# Side-chain swaps in a nanobody against a mannose receptor lectin domain

A binder for this site on the C-type lectin domain of mouse macrophage mannose receptor 1 has to cover a chemically mixed surface. A helix presents basic, amide and aromatic side chains around a small alanine, while nearby loops offer both aliphatic and polar groups. The problem is to bury the nonpolar parts without leaving charges and hydrogen-bonding groups unpartnered.

Target sequence: LTGILYQINSKSALTWHQARASCKQQNADLLSVTEIHEQMYLTGLTSSLSSGLWIGLNSLSVRSGWQWAGGSPFRYLNWLPGSPSSEPGKSCVSLNPGKNAKWENLECVQKLGYICK

Starting nanobody: QVQLQESGGGLVQAGGSLRLSCAASGGTSLIERMGWFRQAPGKEREFVAASRWSSGRTYYADSVRGRFTISRDNAKNTVYLEMNSLKPEDTAVYYCAASSDDFDLYYREYAYAFWGQGTQVTVSS

This is the structural model for those sequences.
């Protein structure tokens, strides 16, 4: 974990797809969280923030269910209680610093900050 | 950064043809899909056509199917929209768009991160 660079873009307001494109322009992708120590680190790193941040978790492929945009295995879970919502169209996922950095699915058109890895 | 430049718009009589071009520059290796949208006065921007970068698979709005053709010149990083049998209702500003991903959202403008400035197409009756 100590060799991994995270970029937190808390002052931006981008849709999920715009945020992913921004990360990719920097030779990165939207954040994937693959295990608990990584999540604990990110919880600390974002603890001073209050607004949700886009991460790479999405359900945009009809055949895949939930997946990380960069292709990391989806095995570790950190959903906010009550998430993921089954409402149609909530296909993109934010990390929520004000809610202990737990994850919530939202409509991909919302404009949020984001985390690149 | 990916930059898109449209050209080829203009005035044409109903039944006529135009060819729009969109040249991509900058980090073009990021592009997974390119498409065309249009916005008529007083209307929301709507999907026209899209092409997947890797496979060349094409998609069209029902209103243009059979009349418009999207194509690509790999050597020039350029996508084209051949517009035939033009109607007054095709009058709009046409925008080129590009996406760095290839989800099944080819018809949604929010899925495209990069946009051109638009080119005007006017079809007179």
């Amino acid at each position: 974990l100590t060799g991994i660079l995270y970029q937190i873009n808390s002052k931006s307001a981008l849709t999920w797809h715009q945020a992913r494109a921004s990360c990719k322009q920097q030779n990165a992708d939207l954040l994937s969280v693959t295990e608990i120590h990584e999540q604990m680190y990110l919880t600390g790193l974002t603890s001073s923030l209050s607004s949700g941040l886009w991460i790479g978790l999405n359900s945009l492929s009809v055949r895949s269910g939930w997946q990380w945009a960069g292709g990391s295995p989806f095995r570790y879970l950190n959903w906010l209680p009550g998430s993921p919502s089954s409402e149609p169209g909530k296909s993109c996922v934010s990390l929520n610093p004000g809610k202990n950095a737990k994850w919530e699915n939202l409509e991909c058109v919302q404009k949020l900050g984001y985390i690149c890895k | 950064q990916v930059q898109l430049q449209e050209s080829g718009g203009g005035l044409v009589q109903a039944g006529g043809s135009l060819r729009l071009s969109c040249a991509a520059s900058g980090g073009t290796s990021l592009i997974e899909r390119m498409g065309w949208f249009r916005q008529a006065p007083g209307k929301e921007r709507e999907f026209v056509a899209a092409s997947r970068w890797s496979s060349g698979r094409t998609y069209y709005a029902d209103s243009v199917r059979g009349r418009f053709t999207i194509s690509r010149d790999n050597a020039k990083n350029t996508v084209y929209l051949e517009m035939n049998s033009l109607k007054p209702e095709d009058t709009a500003v046409y925008y080129c768009a590009a996406s760095s991903d290839d989800f099944d959202l080819y018809y949604r403008e929010y899925a495209y991160a990069f946009w051109g400035q638009g080119t005007q197409v006017t079809v007179s009756s």

All structures and affinity outcomes here were computed, and none was checked by experiment. Residues are numbered sequentially along each chain, not by an antibody scheme.

In the starting model, the nanobody's CDR1 residue Leu30 lay against target Lys24 and Gln25. In CDR3, the backbone of Ser100 hydrogen-bonded to target Lys24, Phe103 met Trp16 and Leu60, Tyr110 met His17 and Val109, Ala113 touched Gln18, and Phe114 covered Ala21 and Gln25. Each round was compared with the working design, the best one up to that point.

## Round 1: D101W/D104R

The paired CDR3 swaps D101W/D104R were expected to reduce affinity sharply. Binder Asp101 had only grazed target His17 and Arg20, and Asp104 had no stable partner, yet the variant could not be placed on the target with confidence. Removing acids while adding bulk and positive charge may suit this basic helix poorly, although neither swap could be blamed individually.

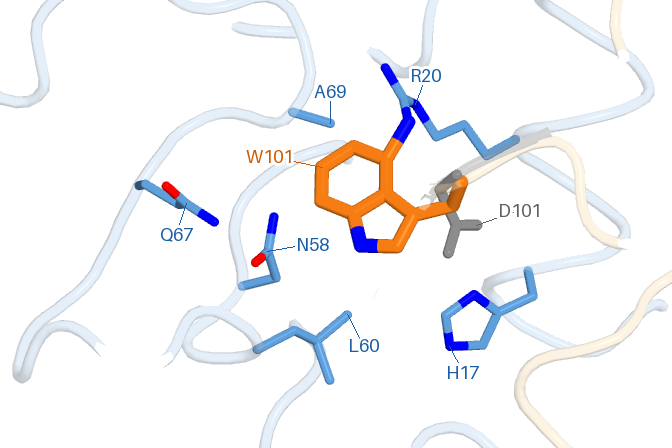
D101W is shown with the old side chain in gray, the new one in orange and target residues, including His17 and Arg20, in blue. In every panel, a dashed line is a polar contact in that particular model; the text counts only contacts that most of the models share.

## Round 2: S100A

S100A, in CDR3, was expected to enhance affinity and entered the working design. Alanine kept the backbone hydrogen bond to target Lys24 and added packing against Ala21. A methyl group probably suited this small nonpolar patch better than a hydroxyl, which is costly to bury without a partner.

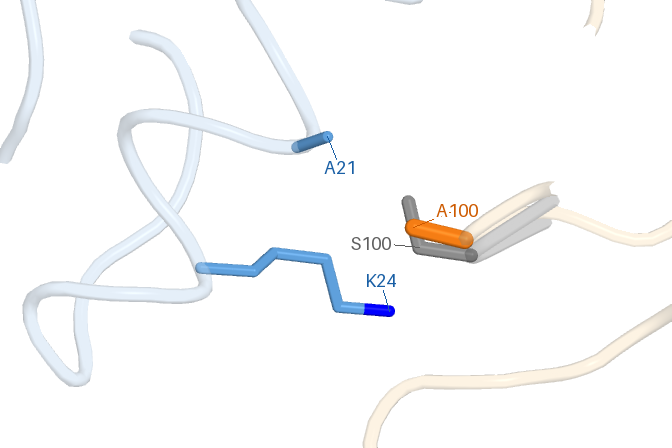
S100A is shown beside target Ala21 and Lys24.

## Round 3: F103M/A111N

With F103M/A111N, both in CDR3, expected affinity fell. Binder Met103 kept target Leu60 and reached Gln67 but lost Trp16. Asn111 added a hydrogen bond to target His17, which alanine had simply rested against, and binder Asp101 came to lie on Arg20. The lost aromatic contact may have outweighed these gains, but the swaps were not separated.

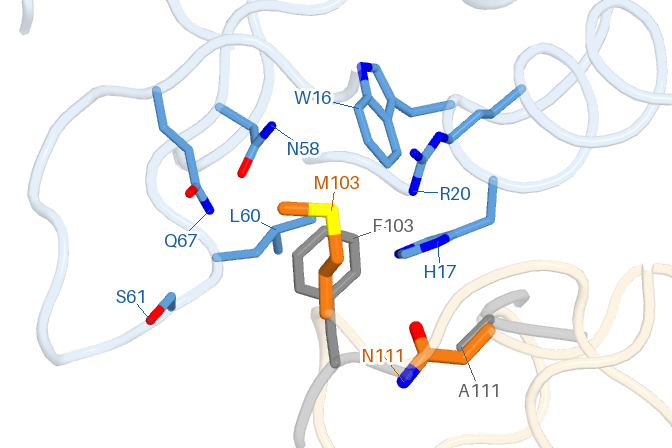
F103M/A111N is shown with target Trp16, His17, Leu60 and Gln67.

## Round 4: A111L

A111L was expected to reduce affinity. Leucine lay against target His17, as alanine had, and binder Asp101 gained a salt bridge with Arg20. These contacts did not explain the decline, and the working design kept Ala111.

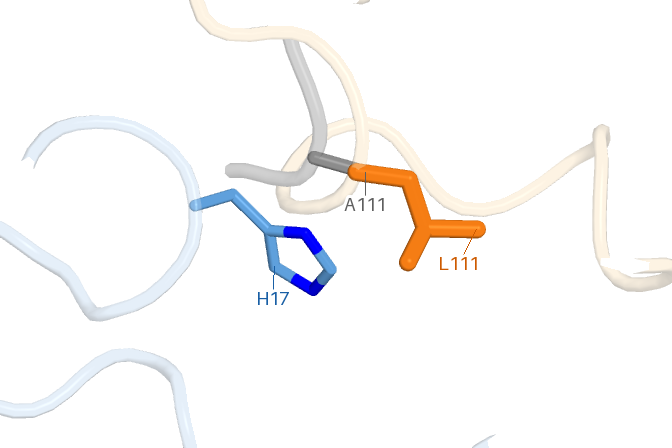
A111L is shown next to target His17.

## Round 5: Y110H

The CDR3 swap Y110H left expected affinity about the same. Histidine stayed on target Val109 but gave up tyrosine's contact with His17, suggesting that this contact contributed little. With no advantage to the smaller ring, Tyr110 was retained.

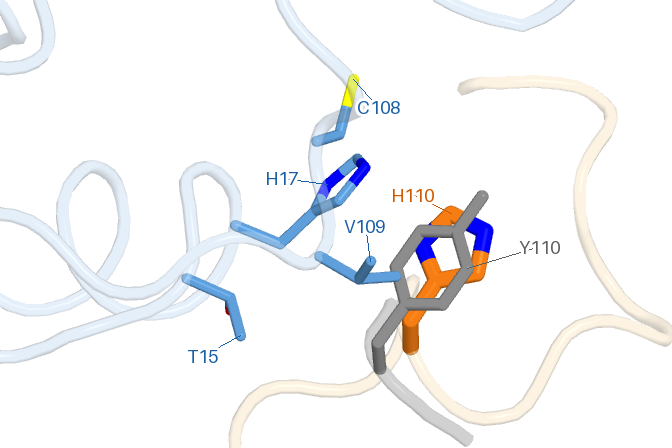
Y110H is shown with target His17 and Val109.

## Round 6: Y110L

Placing leucine at the same position, Y110L, was expected to reduce affinity. It touched both target His17 and Val109 and added a hydrogen bond from its backbone to His17, but binder Phe114 lost Gln25. Since histidine had been tolerated, a flat ring may fit here better than a branched side chain, which could have shifted the rest of CDR3.

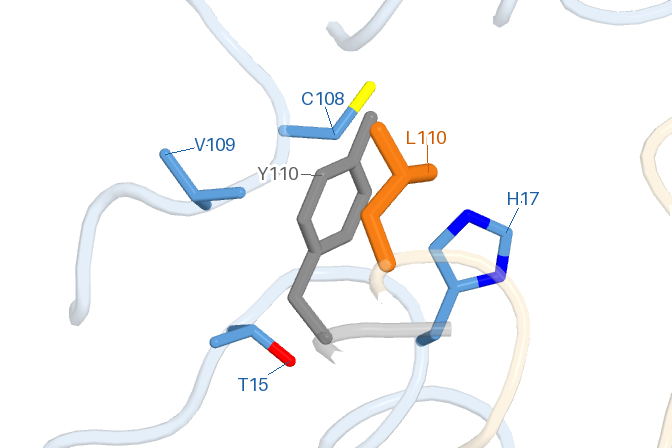
Y110L is shown near target Thr15, His17, Cys108 and Val109.

## Round 7: R33Y/F103Y

Expected affinity rose with R33Y/F103Y, and both swaps were carried forward. Binder Tyr103 kept phenylalanine's packing on target Trp16 and Leu60, extended it to Asn58 and Gln67, and hydrogen-bonded to Asn58. Binder Asp101 and Asp102 also formed salt bridges with Arg20.

Tyrosine's ring and hydroxyl plausibly matched a nonpolar patch with a polar rim. Position 33, in CDR1, had no lasting target contact before or after, but losing its positive charge could have helped indirectly, so the credit could not be divided.

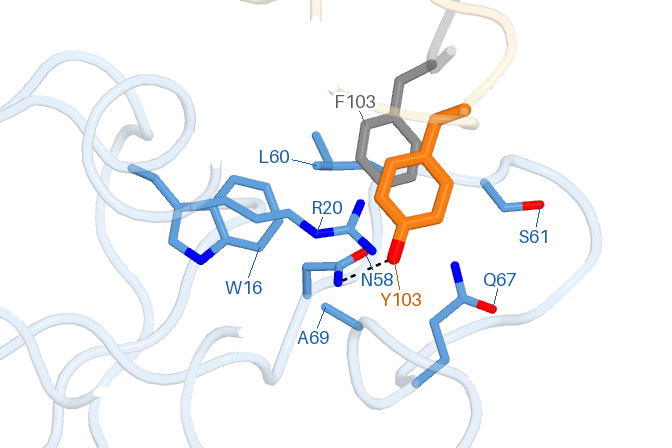
F103Y is shown among target Trp16, Asn58, Leu60 and Gln67.

## Round 8: A111L

On the updated working design, A111L was expected to enhance affinity and was adopted. Like the alanine it replaced, Leu111 only brushed target His17. Binder Tyr103 gained packing on His17 and stopped packing on Asn58, although it still hydrogen-bonded there, while Asp102 lost its salt bridge with Arg20.

Leucine may have acted indirectly by adjusting how CDR3 sat. The contrast with round 4 showed that the predicted effect of a swap could depend on the residues already in place.

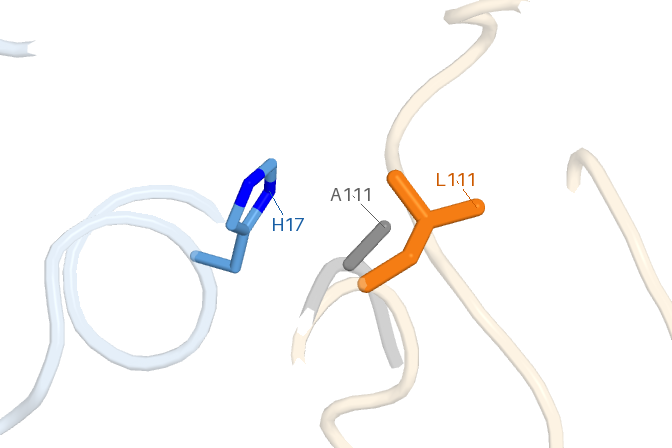
A111L is shown alongside target His17.

## Round 9: L30R/E32M

A large loss of affinity was expected from the CDR1 pair L30R/E32M. Binder Arg30 still lay on target Lys24 and hydrogen-bonded to its backbone and to Asn27, but gave up leucine's packing on Gln25. Met32 lacked even the faint contact that glutamate had made with Lys24.

Elsewhere, binder Ala100 lost its backbone hydrogen bond to Lys24 and Phe114 lost Gln25. Adding a positive charge and removing a negative one beside a lysine may together have unsettled this end of the interface.

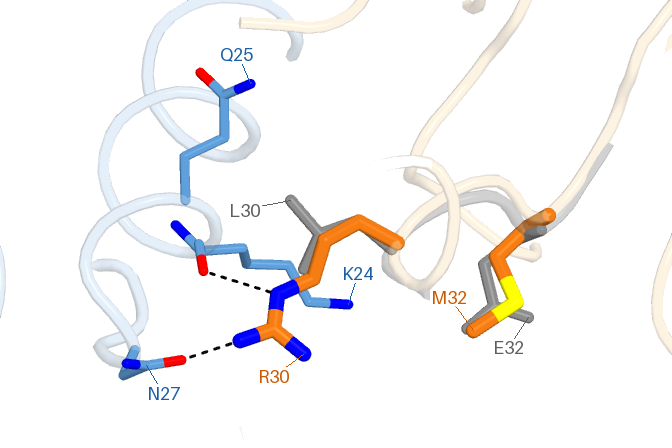
L30R/E32M is shown with target Lys24, Gln25 and Asn27.

## Round 10: L111I

The isomeric swap L111I was expected to reduce affinity. Isoleucine pressed on target His17 more than leucine had, while binder Tyr103 lost its own contact with that residue. Branching closer to the backbone may have disturbed the arrangement around His17. As in rounds 3 and 4, direct contact from position 111 did not ensure a predicted gain.

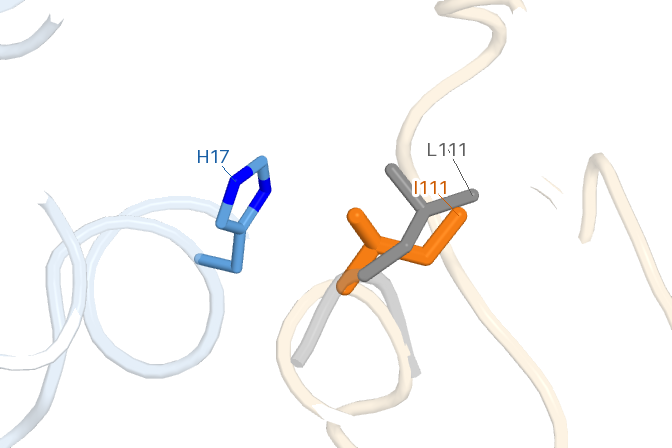
L111I is shown beside target His17.

## Round 11: L105G/F114L

Combining L105G/F114L in CDR3 was expected to reduce affinity greatly. Binder Leu105 had rested on target Leu60, and Phe114 on Ala21 and Gln25, but the variant gave no reliable binding arrangement. Both swaps removed nonpolar surface, and glycine may also have loosened the loop. Their separate costs remained unknown.

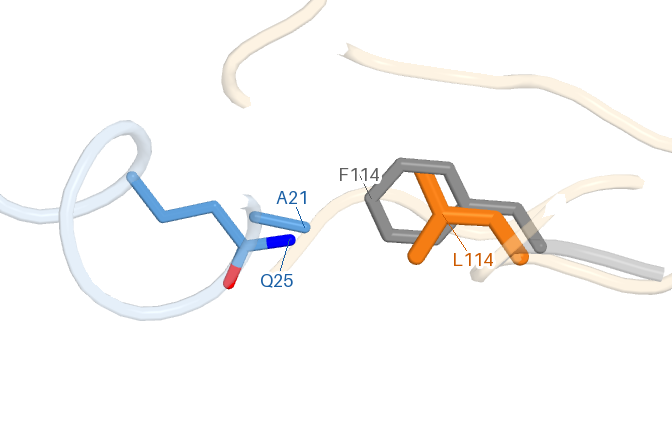
F114L is shown with target Ala21 and Gln25.

## Round 12: D101N

D101N alone brought a steep drop in expected affinity. In the working design, binder Asp101 lay against target His17, hydrogen-bonded to it and formed a salt bridge with Arg20. With asparagine, no dependable complex was predicted. Because the amide is nearly the same size but uncharged, the carboxylate itself appeared to be what this position needed.

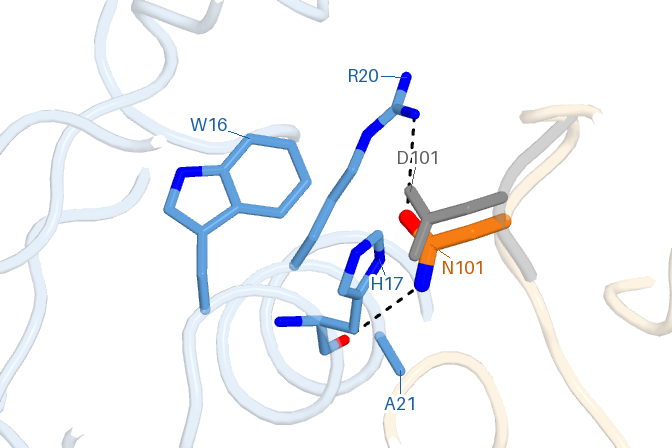
D101N is shown near target Trp16, His17, Arg20 and Ala21.

## Round 13: L30I/Y103N

The pair L30I/Y103N was expected to reduce affinity. Binder Ile30 preserved leucine's contacts with target Lys24 and Gln25. Asn103, however, only skimmed His17 and Leu60, losing tyrosine's packing on Trp16 and its hydrogen bond to Asn58. Binder Asp101 also lost its hydrogen bond to His17. The contacts suggested that asparagine was too short to fill the ring's place, though this round alone could not establish that.

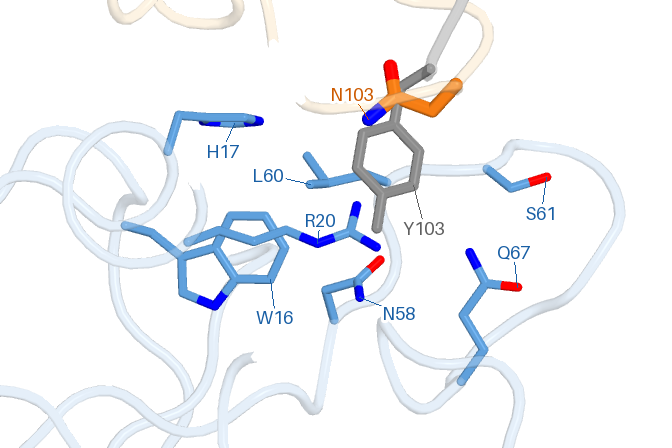
Y103N is shown with target Trp16, His17, Asn58 and Leu60.

## Round 14: Y103W

For Y103W, the expected reduction in affinity was large. Tyrosine had fitted among target Trp16, His17 and Leu60 while hydrogen-bonding to Asn58, whereas the tryptophan variant could not be positioned reliably. The indole may have been too wide for this space, and it lacked tyrosine's hydroxyl.

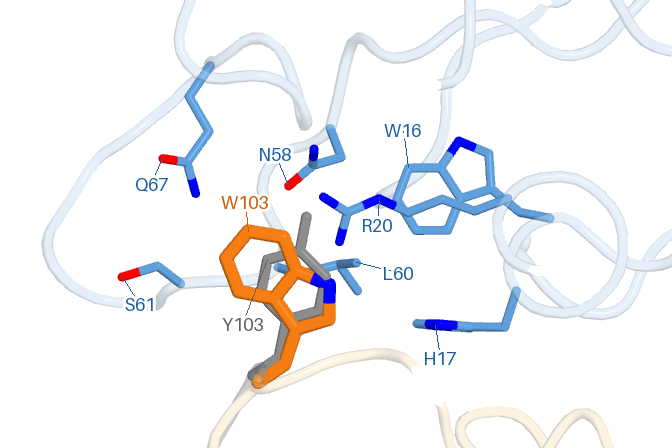
Y103W is shown among target Trp16, His17, Asn58 and Leu60.

## Round 15: D101H/F114Y

D101H/F114Y was expected to reduce affinity severely, and the placement of the nanobody became uncertain. Histidine removed the carboxylate that had engaged target His17 and Arg20, while tyrosine added a hydroxyl to the ring covering Ala21 and Gln25. Given the result with D101N, losing the acid could have been enough, so little could be concluded about Tyr114.

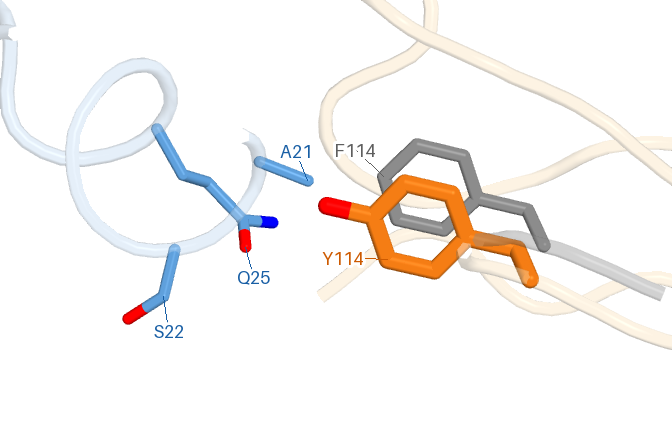
F114Y is shown with target Ala21, Ser22 and Gln25.

## Round 16: L30I

On its own, L30I was expected to enhance affinity, and it joined the working design. Isoleucine lay on target Lys24 and Gln25, as leucine had, and nearby binder Glu32 gained a salt bridge with Lys24. The different branching may have helped CDR1 present that acid. This result also pointed to Y103N as the source of the decline in round 13.

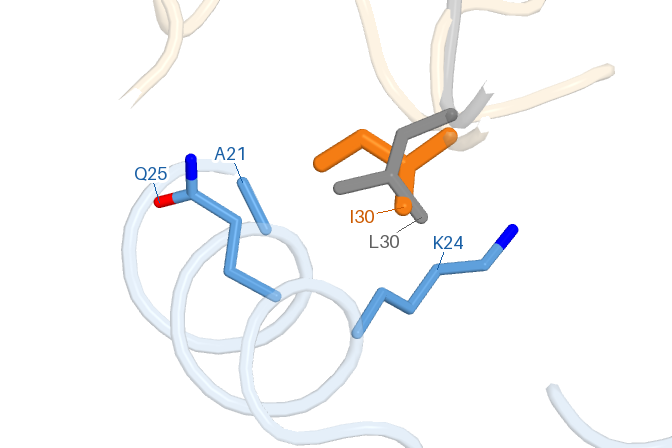
L30I is shown beside target Ala21, Lys24 and Gln25.

## Round 17: Y103L

Expected affinity declined with Y103L, which was not kept. Leucine retained only target Leu60, giving up tyrosine's packing on Trp16 and His17 and the hydrogen bond to Asn58. Nonpolar character alone was apparently insufficient without the reach of the ring and its hydroxyl.

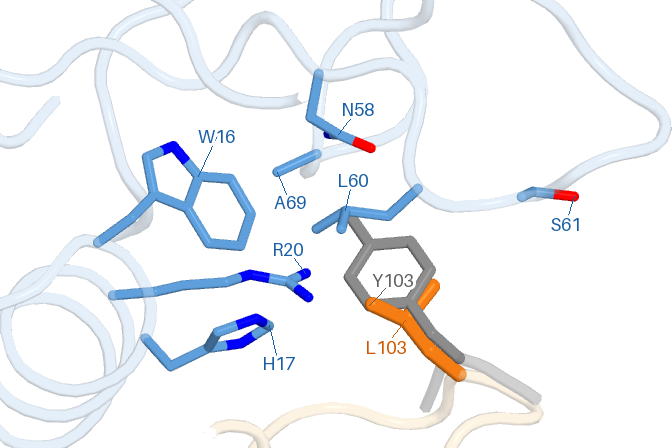
Y103L is shown with target Trp16, His17, Asn58 and Leu60.

## The design carrying L30I/R33Y/S100A/F103Y/A111L

The best design overall was the one from round 16, carrying L30I/R33Y/S100A/F103Y/A111L. Its interface was predicted with confidence, and it was expected to bind far more tightly than the starting nanobody.

Final sequence: QVQLQESGGGLVQAGGSLRLSCAASGGTSIIEYMGWFRQAPGKEREFVAASRWSSGRTYYADSVRGRFTISRDNAKNTVYLEMNSLKPEDTAVYYCAASADDYDLYYREYLYAFWGQGTQVTVSS

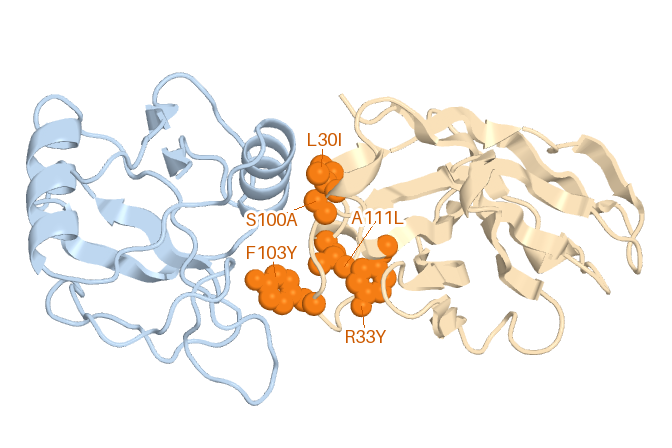
The whole final complex is shown with the target in pale blue, the nanobody in pale orange and the side chains that differ from the start as orange spheres.

## What the predictions favored at this site

The predictions favored acids facing the helix's basic residues and closely fitted nonpolar groups around them. At the center, binder Asp101 engaged target His17 and Arg20, and every variant lacking it fared far worse. Position 103 did best with tyrosine, which spanned target Trp16, His17 and Leu60 and hydrogen-bonded to Asn58. Leucine, asparagine and especially tryptophan were poorer there.

Farther along the helix, the models favored a small Ala100 against target Ala21 and a branched Ile30 against Lys24 and Gln25, with Glu32 pairing with Lys24. Binder Leu105 on target Leu60, Ala113 on Gln18 and Phe114 on Ala21 and Gln25 added further packing, although none was tested alone. Position 110 preferred a ring over target Val109, either tyrosine or histidine. Leu111 helped only once R33Y/F103Y was present, and isoleucine did not substitute for it.

The changes to avoid, on these predictions, were neutralizing Asp101, enlarging or removing the ring at 103, making CDR1 more positive near target Lys24, and trimming Leu105 and Phe114 together. An added hydrogen bond or salt bridge did not by itself ensure higher expected affinity, particularly when established contacts were lost elsewhere.